A phenylalanine set in a loop, flanked by other aromatic rings, is the landmark of this site on the target, a DUF985 domain-containing protein. All structures and binding outcomes here are computer predictions, not measurements.

Target sequence: MSKASSTPINPDQLIGKLGLQPHPEGGHFRETFRDNPPEGQQRASSTAIYYLLKAGERSHWHRVDATEVWHWYAGDPLRLSIAANDEDTPEHMTLGPNISAGERPQGIVRKDEWQAAEPLGAWTLVGCTVAPGFDFAGFELAPKDWQPGTTTK

Starting minibinder, 89 residues: ESPAEFFSRAGDFLKDVAETPEEYKALYKAMYAFNAYLIAVDEGASPEERRRKLEEAIRALEEALSRLEGFSEERKREILEEAKSLLNQ

Backbone model:
Amino acid sequence: MSKASSTPINPDQLIGKLGLQPHPEGGHFRETFRDNPPEGQQRASSTAIYYLLKAGERSHWHRVDATEVWHWYAGDPLRLSIAANDEDTPEHMTLGPNISAGERPQGIVRKDEWQAAEPLGAWTLVGCTVAPGFDFAGFELAPKDWQPGTTTK
Amino acid sequence: ESPAEFFSRAGDFLKDVAETPEEYKALYKAMYAFNAYLIAVDEGASPEERRRKLEEAIRALEEALSRLEGFSEERKREILEEAKSLLNQ
Repeated sequence: MSKASSTPINPDQLIGKLGLQPHPEGGHFRETFRDNPPEGQQRASSTAIYYLLKAGERSHWHRVDATEVWHWYAGDPLRLSIAANDEDTPEHMTLGPNISAGERPQGIVRKDEWQAAEPLGAWTLVGCTVAPGFDFAGFELAPKDWQPGTTTK
Repeated sequence: ESPAEFFSRAGDFLKDVAETPEEYKALYKAMYAFNAYLIAVDEGASPEERRRKLEEAIRALEEALSRLEGFSEERKREILEEAKSLLNQ
């Protein structure tokens, strides 16, 4: 089913209904689940967010010290880009529902890999799960104009 | 104005002035700390726990403001005073 009903979903209505907040790099997000650790443990077992990106917005190059899975939920397909280290040319995959056209609903980013994402159309809603749970101590955001592979011209 | 409306408005404004990775990371921390408040509300946490989470979000916002170098100190103070007023609701 590559074509849905013609009733368009307004991304601003989704932002309101899901209680999404501005993301500093662009788009809107909300952590909706944090699997709080048992007493005596420090790090959540997992976390989950909703993330909505409109055309022209992106998740800029960043990495986290845990595995992250991107789950496509609605809208247009999303380009997910991954690089294992600073020097690699990024690899790309398209997240979306049209499996027969090579889209995938899930994309896996391994611990410490660089990742970035952008919608390929008007908007995309995804979920992002991180396990062990997201922790800012293990988060690194790249400079605004940097991307992997640029240091090997 | 609700805490959610305030943080949405503040987040939108501050993202336009942040420039360095350190500034963006501090804004991320503030928005994630506010998300912890929202989770506490959704889970039916006590008023004391909700207040504690909101206080943590405001402290994270103060830290984010302190890192912005191209931004008026008076404007930073105004934003922070608005945030603190949320605790009086």

That phenylalanine is F136, and the binder's second helix meets it with K25, Y28, K29 and Y32. Farther along the helix, N35, L38, I39 and D42 face the target strand carrying R30 and E31, while the first helix lies against target Q21, P22 and P24. Each variant is made from, and compared with, the best design so far, called the reference.

K29V, in the second helix, ranks worse than the starting design. The lysine rests against target F136, but the valine variant cannot be placed on the target with confidence, so no contacts are available to explain the loss.

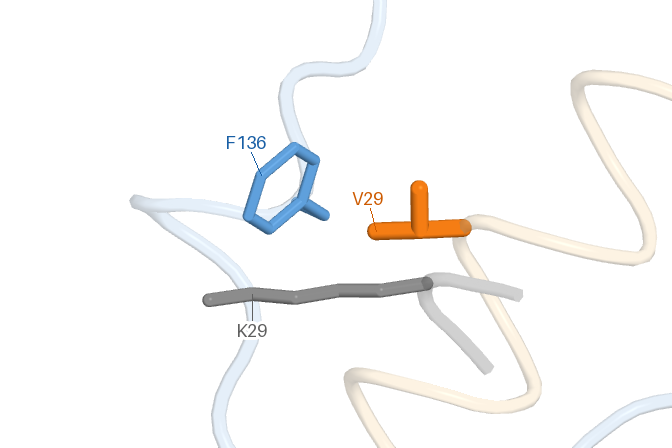
K29V beside target F136, with the old side chain in gray, the new one in orange and the target in blue. In every panel, a dashed line is a polar contact in that particular model; a bond that most other predictions lack is treated as absent in the text.

I39N brings a large predicted gain and becomes the reference. Isoleucine lies against target E31, T32 and F33, whereas asparagine hydrogen-bonds to R30 and the backbone of E31. Binder Y32 and L38 also gain hydrogen bonds, to target E31 and R30 respectively. A short amide probably suits this strand because it satisfies polar groups that a hydrocarbon can only cover.

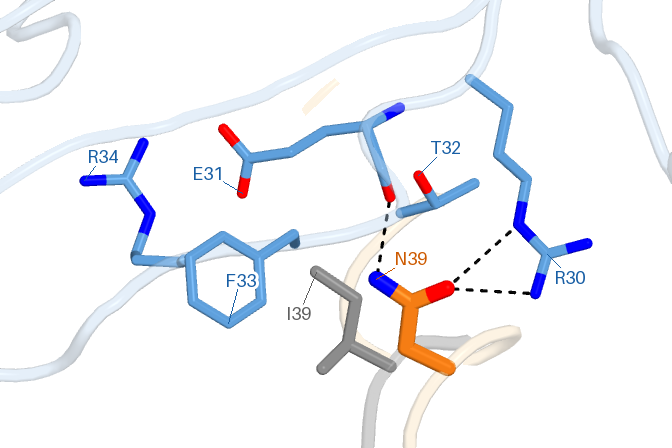
I39N with the target stretch from R30 to R34.

N39W ranks far worse. Tryptophan leans on target T32 and F33 but gives up the hydrogen bonds to R30 and the E31 backbone. As with isoleucine, nonpolar contact seems a poor substitute for those bonds, and N39 stays.

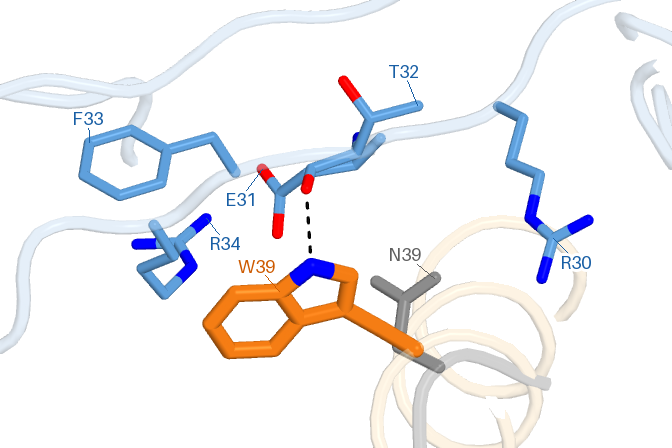
N39W alongside target R30, E31, T32, F33 and R34.

L27I is predicted to be tolerated, with no clear change in rank. Both isomers touch P24 in a target loop, and the proline ring appears indifferent to where the side chain branches. The reference keeps leucine.

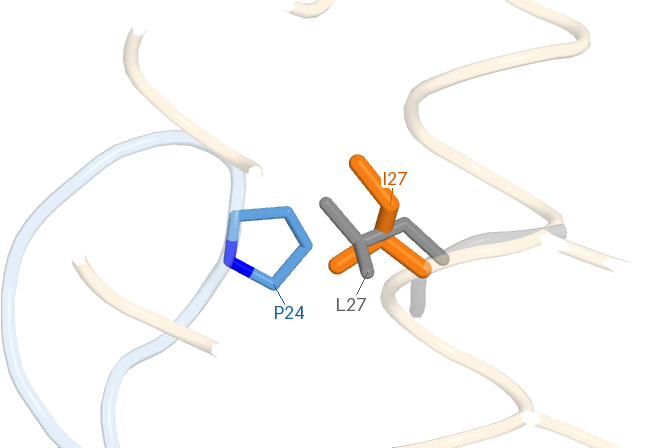
L27I next to target P24.

L38Q is computed to be favorable and is carried forward. Leucine contacts target Q21 and R30, with a backbone hydrogen bond to the latter. Glutamine stays against R30 and bonds instead to the backbone of target G19. Its methylene groups likely preserve some packing while its amide reaches a polar partner in the loop. Elsewhere, binder A4 gains a backbone hydrogen bond to target Q21.

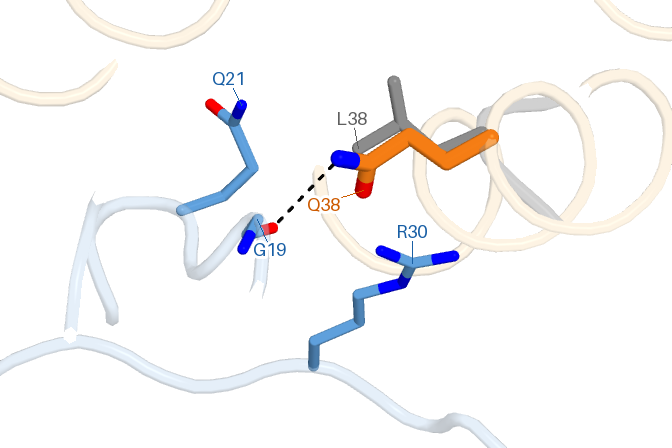
L38Q among target G19, Q21 and R30.

Y24V and Y28L, made together, rank better, and both enter the reference. Valine keeps the contact with target L141 and trades P24 for E25. Leucine retains the tyrosine's contacts with target H23, P24, F29, F136 and F139, losing F134. Binder A18 also gains a backbone hydrogen bond to target K144, while binder Y32 loses its bond to target E31. Smaller aliphatic side chains may settle more easily on this ring-rich surface, though neither mutation can be credited alone.

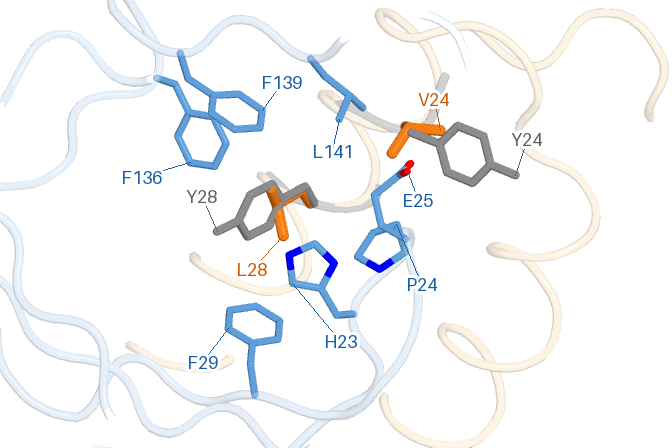
Y24V and Y28L with target H23, P24, E25, F29, F136, F139 and L141.

Pairing L28W with N39H gives a large predicted loss. Tryptophan touches the same target residues as leucine, while histidine only grazes target R30 and lacks the asparagine's hydrogen bonds. Their loss is a plausible cause, given N39W, but crowding by the larger ring at position 28 cannot be excluded.

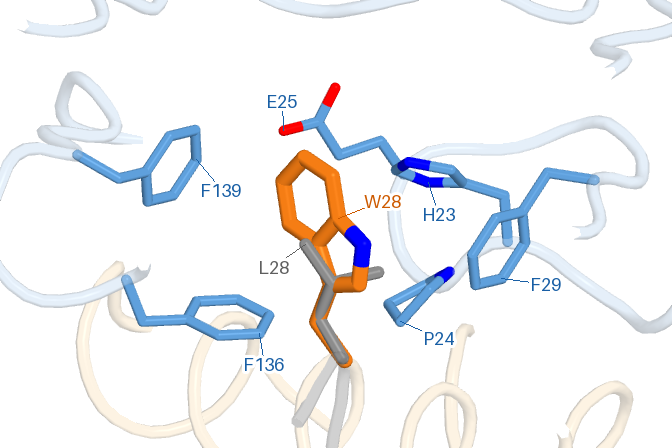
L28W amid target H23, P24, E25, F29, F136 and F139.

K29E leaves the ranking essentially unchanged and is not kept. Glutamate lies against target F136 as lysine does. Since the charge can be reversed, the contact probably relies on the hydrocarbon stem that the two side chains share.

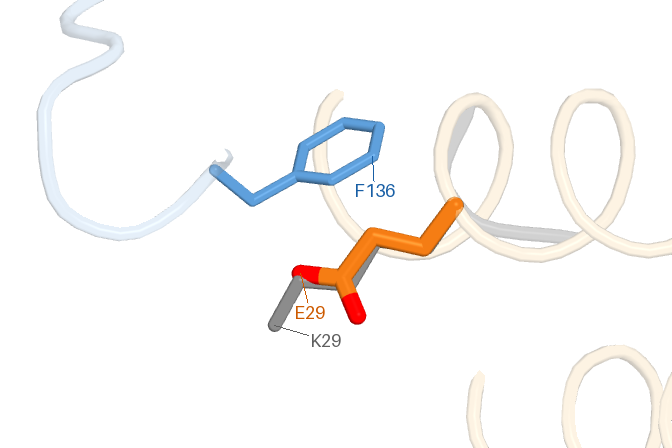
K29E beside target F136.

N35K is predicted to be severely damaging. Asparagine sits against target R30 and E31 and hydrogen-bonds to the E31 backbone, whereas lysine merely brushes G19, Q21 and R30. The binder's first helix also loses contacts with target Q21 and P22. A long, positive side chain seems ill suited to a close backbone bond beside an arginine.

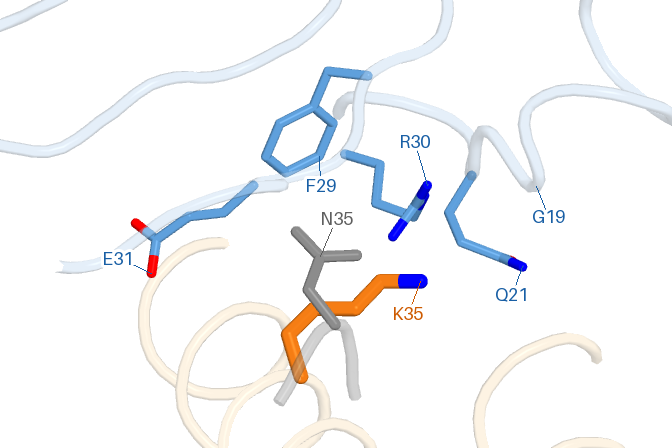
N35K with target G19, Q21, F29, R30 and E31.

E19F, in the loop between the binder's first two helices, ranks far worse. Glutamate makes only glancing contact with target K144, and phenylalanine has equally little with P24, so the local contacts explain little. Binder A4 and S8 lose their bonds to target Q21 as other contacts form there, which suggests a shift in how the binder sits.

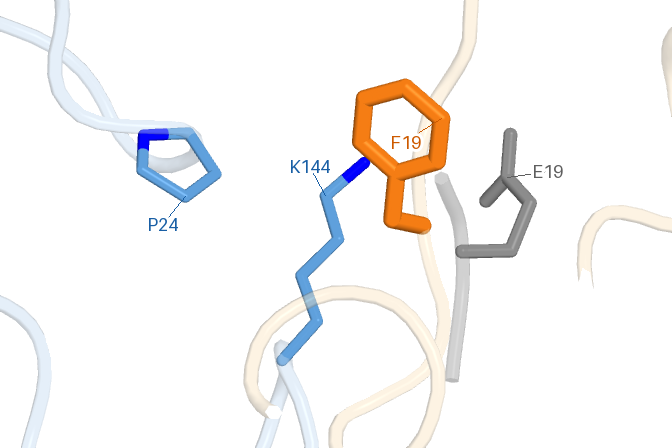
E19F near target P24 and K144.

N35W is computed to be strongly unfavorable. Tryptophan spreads over target Q21, F29, R30 and E31, but the bond to the E31 backbone disappears, and binder Q38 loses hold of target G19 and R30. Both replacements for N35 forfeit the same backbone bond, pointing to a need for a compact hydrogen-bonding group.

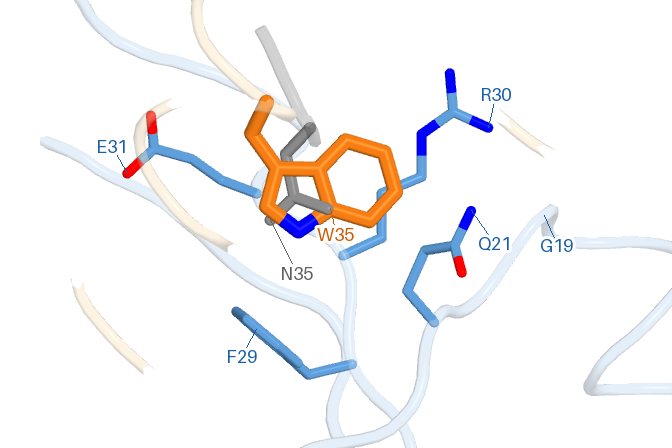
N35W among target G19, Q21, F29, R30 and E31.

S8A combined with K29E ranks level with the reference, which stays as it is. Binder position 8 bonds to target Q21 through its backbone, so alanine can do the same without a hydroxyl. Glutamate at position 29 again maintains contact with target F136.

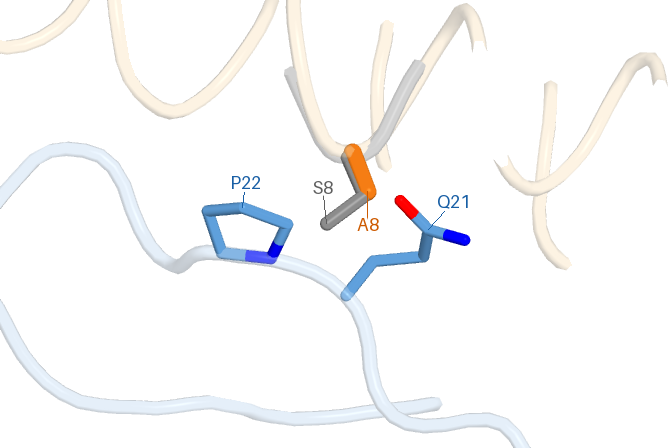
S8A next to target Q21 and P22.

With P21Y and Q38Y together, the predicted loss is large. Binder P21, early in the second helix, rests on target L141 and P143. Tyrosine there contacts target E140 and L141 and bonds to the F139 backbone, while binder K25 loses its own bond to that backbone. At position 38, tyrosine touches target G19 and R30 without the glutamine's hydrogen bond. Either disruption, or both, could be responsible.

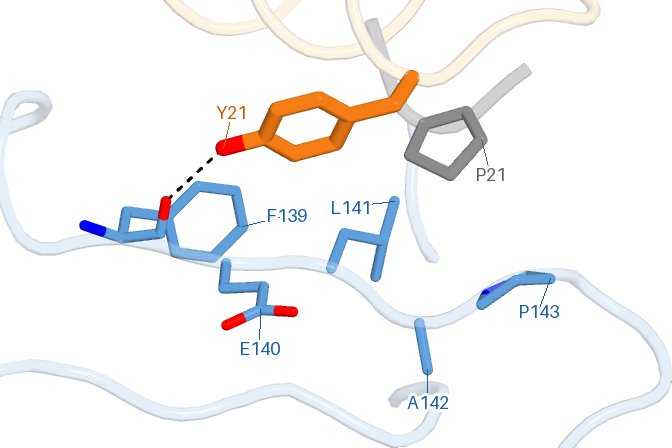
P21Y with the target stretch from F139 to P143.

K29V, now made in the current reference, is predicted to be neutral and is not adopted. Valine sits against target F136 just as lysine does. The same mutation ranks worse in the starting design, a reminder that its effect can depend on the rest of the interface.

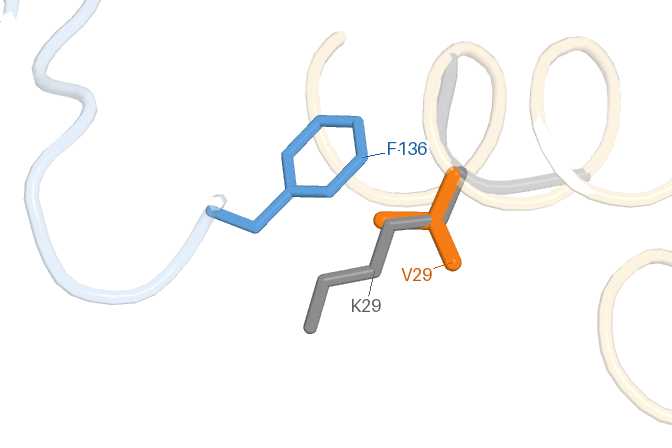
K29V next to target F136.

V24M ranks about the same, so valine remains. Methionine keeps the contacts with target E25 and L141 and extends to P24 and K144. The wider reach brings no predicted benefit, perhaps because holding a flexible side chain in place offsets the added packing.

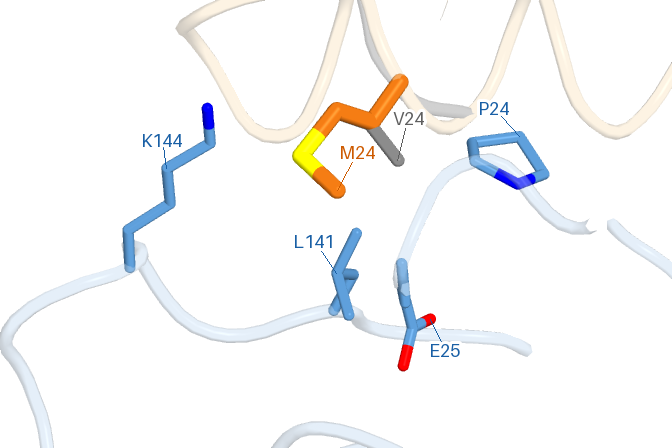
V24M with target P24, E25, L141 and K144.

The best design overall carries Y24V, Y28L, L38Q and I39N. It ranks far better than the start, and its interface is modelled with confidence.

Final sequence: ESPAEFFSRAGDFLKDVAETPEEVKALLKAMYAFNAYQNAVDEGASPEERRRKLEEAIRALEEALSRLEGFSEERKREILEEAKSLLNQ

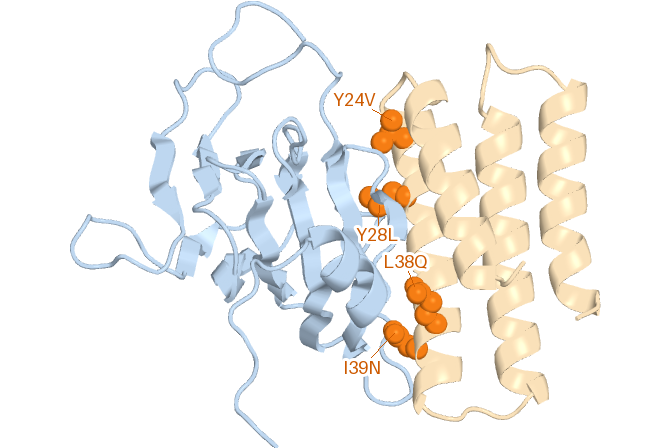
The whole final complex, with the target in pale blue, the binder in pale orange and side chains that differ from the start as orange spheres.

Against this target, the predictions favor a helix with a polar stretch and a hydrophobic stretch. The polar stretch calls for amides: asparagines at binder positions 35 and 39 to bond with the target's E31 backbone, the latter also with R30, and glutamine at 38 to reach the G19 backbone. Binder D42 accompanies them with a salt bridge to target R30, although no variant tests it.

In the hydrophobic stretch, the predictions prefer valine at 24 and leucine at 28, taken as a pair, over tyrosines, facing the target surface formed by P24, F29, F136, F139 and L141. Binder K25, M31 and Y32 complete that contact and are likewise untested. Positions 8, 24, 27 and 29 allow some variation once the surrounding interface is in place. The changes to avoid are aromatic rings at 35 or 39, lysine at 35, phenylalanine at loop position 19, and tyrosines at 21 and 38 together. Above all, the predictions favor keeping hydrogen bonds to the target's backbone over covering more of it with a larger side chain.